Side-chain requirements of an antibody Fv designed against a 4Fe-4S dicluster protein

The target is a 4Fe-4S dicluster domain-containing protein from a Synergistaceae bacterium: MGLFKGSTEKNVEVDSEKCRGCGACLEVCPRGALEQGEEMNSRGFTPVRAAHPEKCVRCGLCAVLCPEKAIRMRK

The starting binder is an antibody Fv, numbered sequentially along each chain: VH: QVQLQQPGAELVKPGASVKLSCKASGYTFLLNRFHWVKQRPGRGLEWIGRILPLNDVTKYNEKFKSKATLTVDKPSSTAYMQLSSLTSEDSAVYYCARTPIVTPDRDFYWGQGTTLTVSS VL: QAVVTQESALTTSPGETVTLTCRSSTGAITNSHFVNWVQEKPDHLFTGLIGGTSNRVPGVPARFSGSLIGDKAALTITGAQTEDEAIYFCALQYNRLYVFGGGTKLTVL

Modelled complex:
């Protein structure tokens, strides 16, 4: 029953283990699809999250600018 | 090696506004954040704010929100800070500095500063 | 609002190892604070030394290193030289805001 609610494809995905939480993607995203996360990864960083993936318009700017290559555009 | 270029000094009257400039060299202007920092003797460094030329998005230290306005001119690769309603408390050295967006280490690269004197 | 605290002054001698520290009022400093260390020499000459807690800015001598020690950030100068006499600031990032420490005056005698 809840599966239909979760069937929306994520337009953007963050690899939490690659991310250093630098915030560059938060600064450049025009739609607010990403947020600073609060949970530490195994590298000691607090990665960003795709908190509002439905707001993503798949412009790719965050992925291009990510120094850790932690962001992917999804179909 | 190309650096951030700032005028050495500005002399202005109380109550006026001034627009301080920071000219960047090179083709990476859009790939940097431009920060402004105030230094007074005995007061250390105060971060004023930063601007991204890529999308004109700004972030300010709350203390400076009513004093400073950050802009960029992309064709000239120049960042600007306008300071309004000047008083003697605004007399300081003002630095621009940049941090590259795409580097993970956020290295600061500093201009040489502009000495602003607010005097009648 | 975060307050960043540094030793006000330290004295060392040429060849000695000295460690400057940086503490945050909000708790332990982590890699997510992206600690920067900046050197100020006379005539307002600012040079970035360390970014991202421990990474030397290109061109900075190898005697400068950055680290986390306990809940503090640290700048270590291994084999201090007389030209290292300067004021050293740390800067921390909080939610894309920057806060500088008060600076440490290092004297090399």
């Amino acid at each position: 029953m809840g599966l239909f609610k979760g069937s929306t494809e994520k337009n953007v995905e963050v690899d939490s283990e690659k991310c250093r939480g630098c915030g560059a993607c938060l600064e450049v995203c025009p739609r607010g699809a990403l947020e600073q996360g609060e949970e530490m990864n195994s590298r000691g960083f607090t990665p960003v999250r795709a908190a509002h993936p439905e707001k993503c318009v798949r412009c790719g700017l965050c992925a291009v600018l990510c120094p850790e290559k932690a962001i992917r555009m999804r179909k | 090696q190309v650096q951030l270029q700032q005028p050495g000094a500005e002399l202005v009257k109380p109550g006026a506004s001034v627009k301080l400039s920071c000219k960047a060299s090179g083709y990476t202007f859009l790939l940097n954040r431009f920060h402004w920092v105030k230094q007074r003797p005995g007061r250390g460094l105060e971060w004023i704010g930063r601007i991204l030329p890529l999308n004109d998005v700004t972030k300010y230290n709350e203390k400076f929100k009513s004093k400073a306005t950050l802009t960029v001119d992309k064709p000239s690769s120049t960042a600007y800070m306008q300071l309004s309603s000047l008083t003697s408390e605004d007399s300081a050295v003002y630095y621009c500095a940049r941090t590259p967006i795409v580097t993970p280490d956020r290295d600061f690269y500093w201009g040489q500063g502009t000495t602003l004197t607010v005097s009648s | 609002q975060a307050v960043v605290t540094q030793e006000s002054a330290l004295t060392t001698s040429p060849g000695e190892t000295v460690t400057l520290t940086c503490r945050s009022s909000t708790g332990a400093i982590t890699n997510s604070h992206f600690v920067n260390w900046v050197q100020e020499k006379p005539d307002h000459l600012f040079t970035g030394l360390i970014g991202g807690t421990s990474n030397r800015v290109p061109g900075v001598p190898a005697r400068f290193s950055g680290s986390l020690i306990g809940d503090k950030a640290a700048l270590t100068i291994t084999g201090a030289q007389t030209e290292d006499e300067a004021i050293y600031f740390c800067a921390l990032q909080y939610n894309r805001l920057y806060v500088f420490g008060g600076g440490t005056k290092l004297t090399v005698l």

The site combines helical target residues, including Ala24, Glu27, Val28 and Leu65, with strand residue Gln36 and loops bearing Arg20 to Gly23, Arg43 to Thr46, and Pro67. Initially, heavy-chain Arg33 and Arg50 form salt bridges with target Glu27, heavy-chain Asp105 pairs with target Arg20, and light-chain CDR1 lies against the loops.

All structures and effects on binding are computational predictions, not experimental measurements. Each round alters the best design so far, called the parent sequence, and swaps are carried forward only where stated.

1. Heavy-chain p.Leu52Asn/p.Leu54Ile replaces two CDR2 leucines, the first resting on target Glu27 and the second on Val28 and Leu61. The variant ranks worse than the parent sequence. Asn52 hydrogen-bonds to Glu27, but Ile54 has no stable partner and the salt bridge to target Arg20 disappears, losses that may outweigh the new bond.

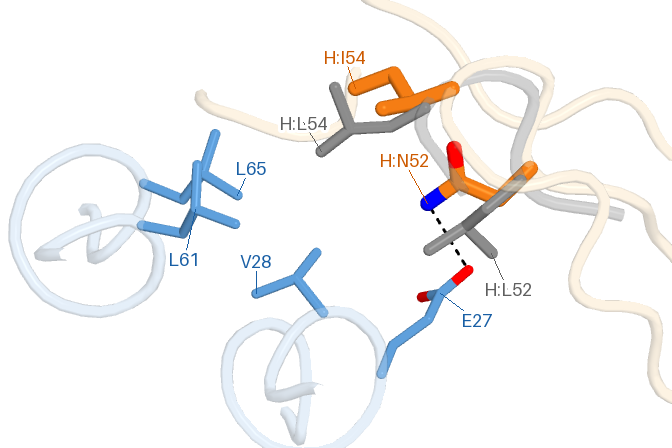
Heavy-chain p.Leu52Asn/p.Leu54Ile, with old side chains in gray, new ones in orange, and target Glu27, Val28, Leu61 and Leu65 in blue. The close-ups each come from a single predicted structure, whose polar contacts are dashed; a bond that most other predictions lack is treated as absent in the text.

2. Light-chain p.Ser32Leu/p.Phe34Gln changes a serine hydrogen-bonded to target Thr46 and a ring covering target Arg20, Gly21 and Cys22. Predicted affinity falls. Neither new residue holds a contact, and the binder shifts, suggesting that the hydroxyl, the ring or both help to seat it.

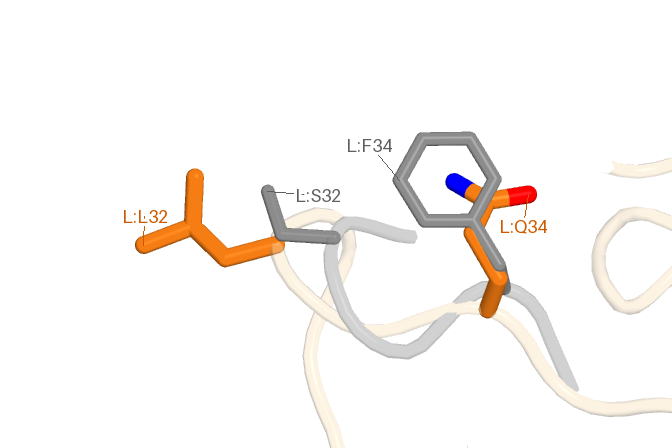
Light-chain p.Ser32Leu/p.Phe34Gln, with the old binder superimposed on the new pose.

3. Light-chain p.Asn31Tyr enlarges a residue lying against target Phe45. The swap is computed to be favorable and enters the parent sequence. Tyr31 keeps that contact, while light-chain Ser32 gains a hydrogen bond to the backbone of target Arg20. A ring probably complements the nonpolar phenylalanine better than a small amide does.

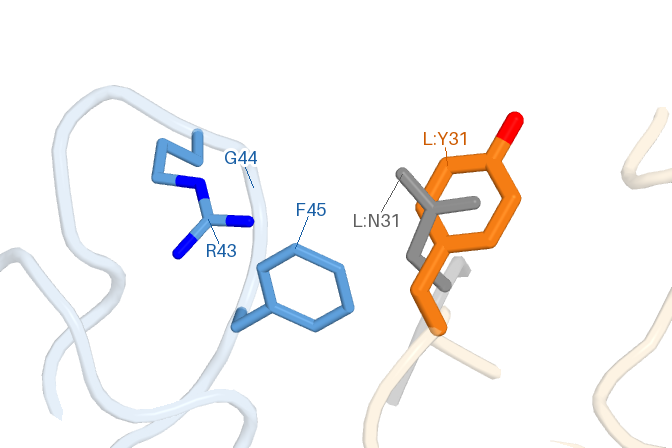
Light-chain p.Asn31Tyr beside target Arg43, Gly44 and Phe45.

4. Heavy-chain p.Leu52Trp puts an indole where leucine meets target Glu27 and Val28. This design scores far below the parent sequence. The binder cannot be placed reliably, so there are no contacts to interpret, and crowding by the larger side chain is only a conjecture.

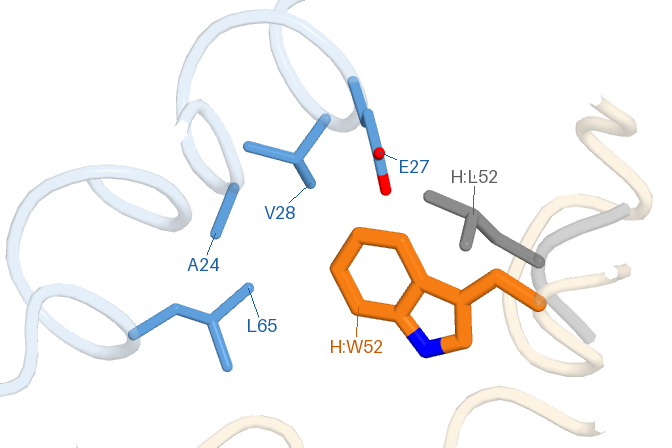
Heavy-chain p.Leu52Trp with target Ala24, Glu27, Val28 and Leu65.

5. The next round combines heavy-chain p.Pro104Met with light-chain p.Ser32Asn. The proline grazes target Arg20, while the serine hydrogen-bonds to the backbone of target Arg20 and Thr46. Together they are predicted to impair binding. Met104 reaches target Pro67 and Glu68, and Asn32 turns to Phe45 and the Gly44 backbone. Light-chain Tyr94 also releases target Gln36 and Gly37, so the new contacts apparently fail to repay those lost.

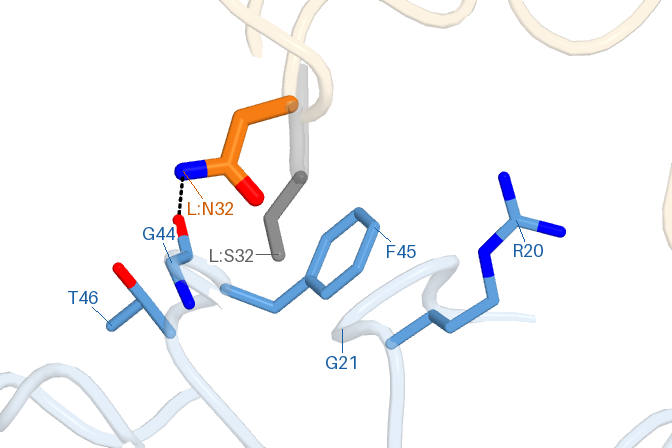
Light-chain p.Ser32Asn among target Arg20, Gly21, Gly44, Phe45 and Thr46.

6. Heavy-chain p.Arg50Lys/p.Ile101Leu alters an arginine paired with target Glu27 and a CDR3 isoleucine brushing target Ala24 and Leu65. Predicted affinity rises, and both swaps are kept. Lys50 preserves the salt bridge, and Leu101 lightly touches Glu27 and Val28 as well as the earlier pair. Leucine may fit this helical surface better, although this round cannot separate the two changes.

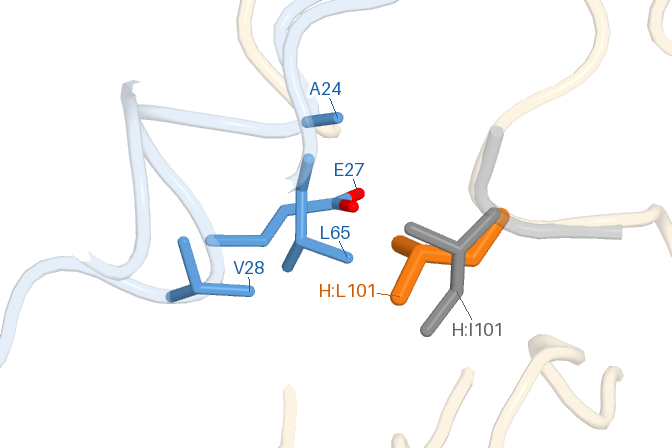
Heavy-chain p.Ile101Leu near target Ala24, Glu27, Val28 and Leu65.

7. Light-chain p.Thr30Ile removes a hydroxyl from a residue in marginal contact with target Met40, Gly44 and Thr46. The change is computed to be unfavorable. Ile30 settles against Thr46, but light-chain Ser32 loses its packing there and light-chain Tyr94 leaves target Gln36 and Gly37. The added nonpolar contact seems to displace more useful ones.

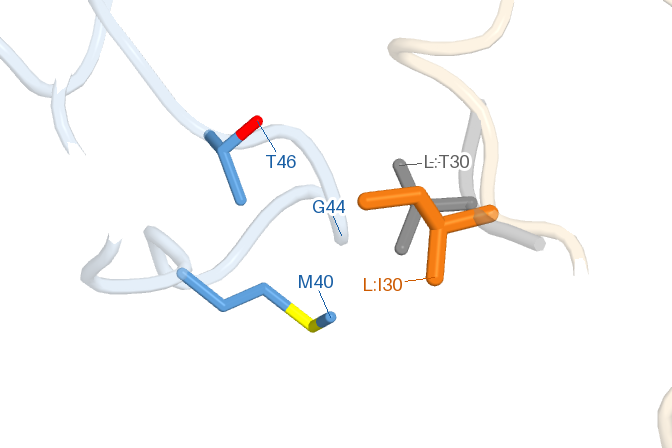
Light-chain p.Thr30Ile with target Met40, Gly44 and Thr46.

8. Heavy-chain p.Leu54Ile/p.Asn55Asp changes a leucine skimming target Val28, Leu61 and Leu65 and an asparagine hydrogen-bonded to the target Glu27 backbone. The pair ranks far worse. Ile54 remains peripheral, and Asp55 loses the bond. Aspartate lacks the amide's donor group and brings negative charge near Glu27, a plausible penalty, though the isoleucine may contribute.

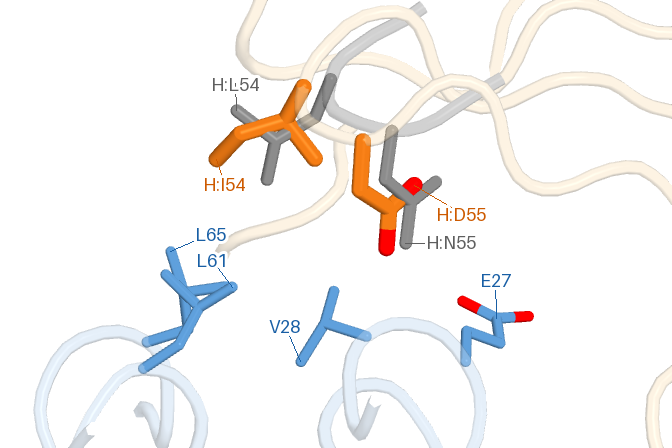
Heavy-chain p.Leu54Ile/p.Asn55Asp beside target Glu27, Val28, Leu61 and Leu65.

9. Heavy-chain p.Leu101Met/p.Val102Phe replaces the leucine lightly touching the target helices and a valine resting on target Leu65. Predicted binding is essentially unchanged, and the parent sequence stands. Both new residues meet target Ala24, and Phe102 also covers Leu65 and Pro67. The pose shifts, however, and light-chain Tyr31 and Ser32 lose loop contacts, which may cancel the gain.

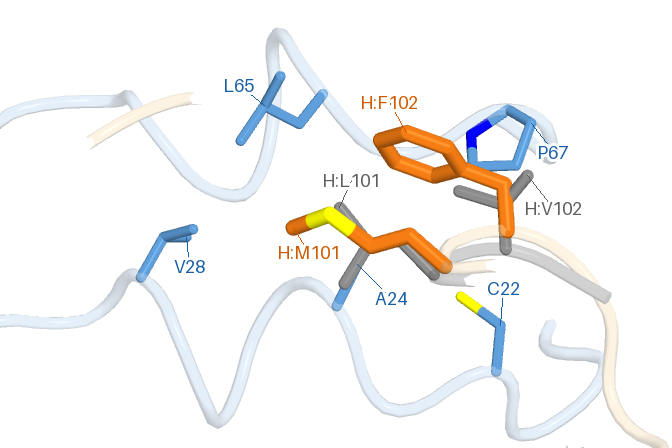
Heavy-chain p.Leu101Met/p.Val102Phe with target Cys22, Ala24, Val28, Leu65 and Pro67, the old binder superimposed on the new pose.

10. Heavy-chain p.Leu54Ala, at the fringe of target Val28, Leu61 and Leu65, accompanies light-chain p.Asn95Phe, whose asparagine lies against target Gln36. Predicted affinity falls sharply. Ala54 makes no lasting contact. Phe95 still meets Gln36, but its light-chain neighbors Tyr94 and Arg96 lose contacts. The ring may disturb this CDR3 loop, although neither swap is tested alone.

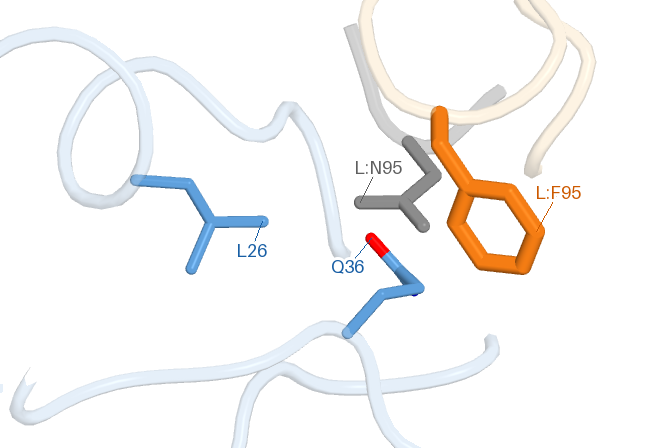
Light-chain p.Asn95Phe near target Leu26 and Gln36.

11. Light-chain p.Tyr31Leu substitutes an aliphatic side chain for the ring against target Phe45. It is predicted to improve binding and is carried forward. Leu31 contacts both Gly44 and Phe45 of the target, which suggests that nonpolar fit matters more here than aromaticity.

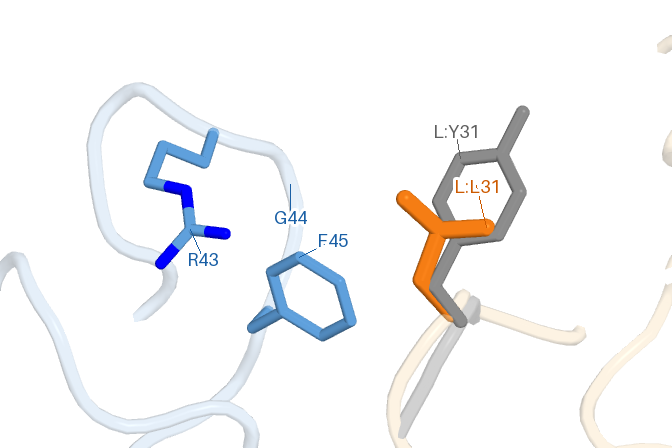
Light-chain p.Tyr31Leu beside target Arg43, Gly44 and Phe45.

12. Light-chain p.Leu31Asn/p.Gln93Arg changes the leucine on target Gly44 and Phe45 and a glutamine hydrogen-bonded to the target Cys22 backbone. The result scores far below the parent sequence. Asn31 bonds to the target backbone at Arg43, and Arg93 at Gly21 and Cys22, yet heavy-chain Asp105 loses its salt bridge to target Arg20. Poorer nonpolar fit and added positive charge could both contribute.

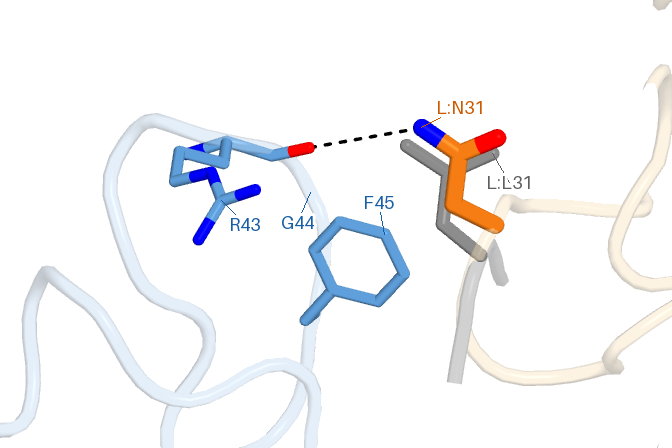
Light-chain p.Leu31Asn with target Arg43, Gly44 and Phe45.

13. Heavy-chain p.Lys50Arg restores the original residue where lysine pairs with target Glu27. The variant ranks about level with the parent sequence, so lysine stays. Arg50 forms the same salt bridge, implying that either cation serves and that the gain in round 6 probably owes more to heavy-chain Leu101.

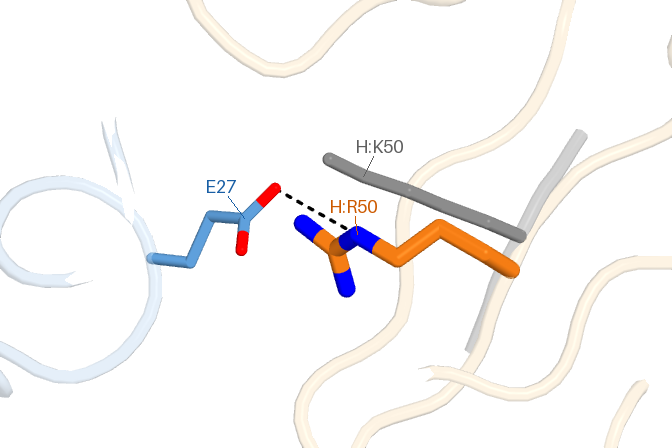
Heavy-chain p.Lys50Arg beside target Glu27.

14. Light-chain p.Asn95Gln lengthens the amide resting on target Gln36 by one methylene. The swap is computed to be strongly unfavorable. Gln95 finds no stable contact, and light-chain Ser32 loses interactions with target Arg20 and Thr46. As with phenylalanine, the position seems poorly suited to a larger residue.

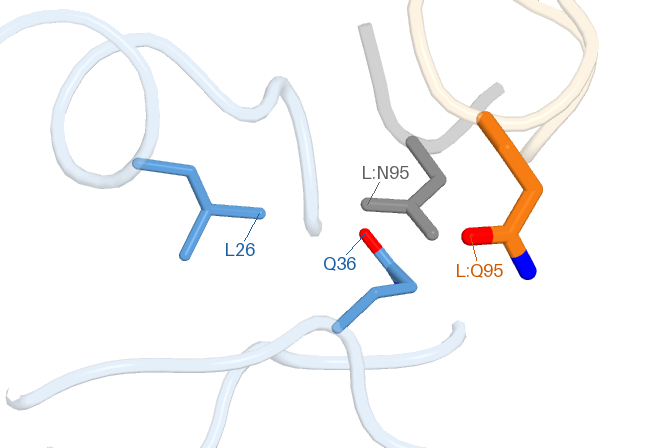
Light-chain p.Asn95Gln near target Leu26 and Gln36.

15. Light-chain p.Ser32Asp introduces a charge where serine touches target Phe45 and bonds to the Arg20 and Thr46 backbone. It is predicted to impair binding greatly. Asp32 hydrogen-bonds to Thr46 but not to Arg20, light-chain Gln93 loses its backbone bond, and heavy-chain Lys50 loses its salt bridge. A carboxylate, unable to donate hydrogen bonds, may be a poor substitute for the hydroxyl between these loops.

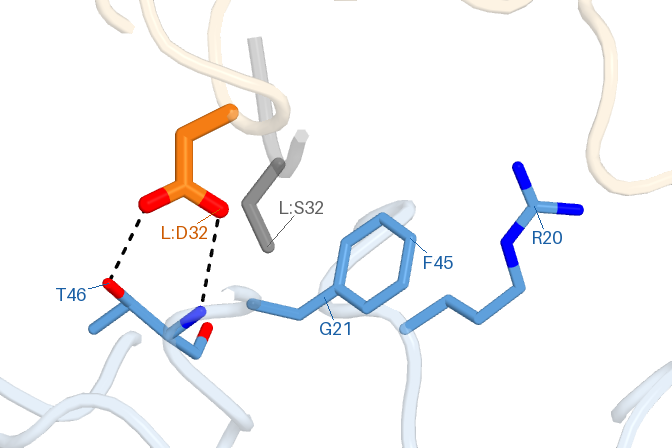
Light-chain p.Ser32Asp among target Arg20, Gly21, Phe45 and Thr46.

16. Light-chain p.Gln93Asn shortens the amide bonded to the target Cys22 backbone. The design ranks far worse. Asn93 has no persistent contact, and target Arg20 loses its links to heavy-chain Asp105 and light-chain Ser32. The shorter side chain probably cannot span the gap.

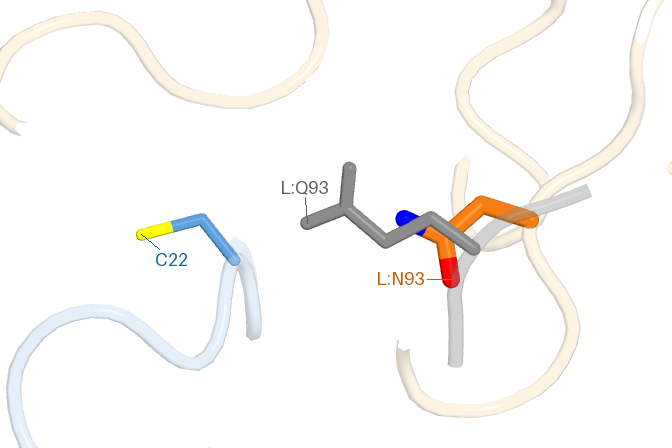
Light-chain p.Gln93Asn beside target Cys22.

The best design overall comes from round 11 and carries heavy-chain p.Arg50Lys/p.Ile101Leu and light-chain p.Asn31Leu. It ranks far better than the start, and its interface is predicted with confidence.

Its sequence is: VH: QVQLQQPGAELVKPGASVKLSCKASGYTFLLNRFHWVKQRPGRGLEWIGKILPLNDVTKYNEKFKSKATLTVDKPSSTAYMQLSSLTSEDSAVYYCARTPLVTPDRDFYWGQGTTLTVSS VL: QAVVTQESALTTSPGETVTLTCRSSTGAITLSHFVNWVQEKPDHLFTGLIGGTSNRVPGVPARFSGSLIGDKAALTITGAQTEDEAIYFCALQYNRLYVFGGGTKLTVL

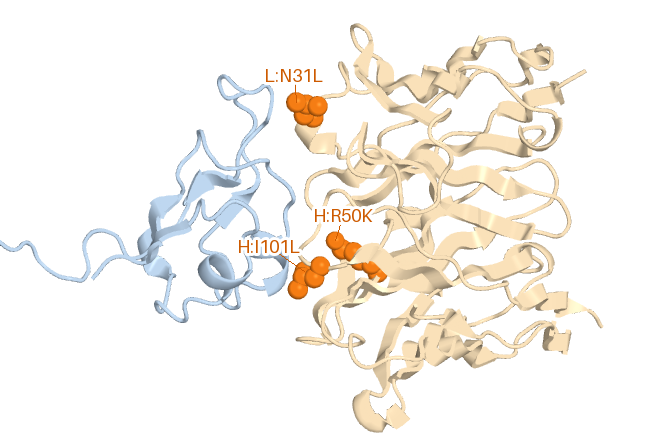
The final complex, with the target in pale blue, the binder in pale orange, and side chains that differ from the start as orange spheres.

Against this target, the predictions favor complementary charges beside moderately sized nonpolar residues. Target Glu27 takes heavy-chain Arg33 and either lysine or arginine at heavy-chain position 50, with heavy-chain Asn55 bonding to its backbone, while target Arg20 takes heavy-chain Asp105. Heavy-chain Leu101, Val102 and Pro104 cover target Ala24, Leu65 and Pro67, and light-chain Phe34 lies over target Arg20 to Cys22. Facing target Phe45, light-chain position 31 favors leucine over tyrosine, and tyrosine over asparagine.

The polar contacts appear to need precise dimensions: light-chain Ser32 between the target loops, Gln93 reaching the target Cys22 backbone, and Asn95 against target Gln36. The predictions disfavor shortening that glutamine, lengthening that asparagine, or placing aspartate at light-chain position 32, isoleucine at light-chain position 30 or tryptophan at heavy-chain position 52. Aspartate at heavy-chain position 55 is also suspect. An added local contact tends to bring no predicted benefit when it costs established contacts elsewhere.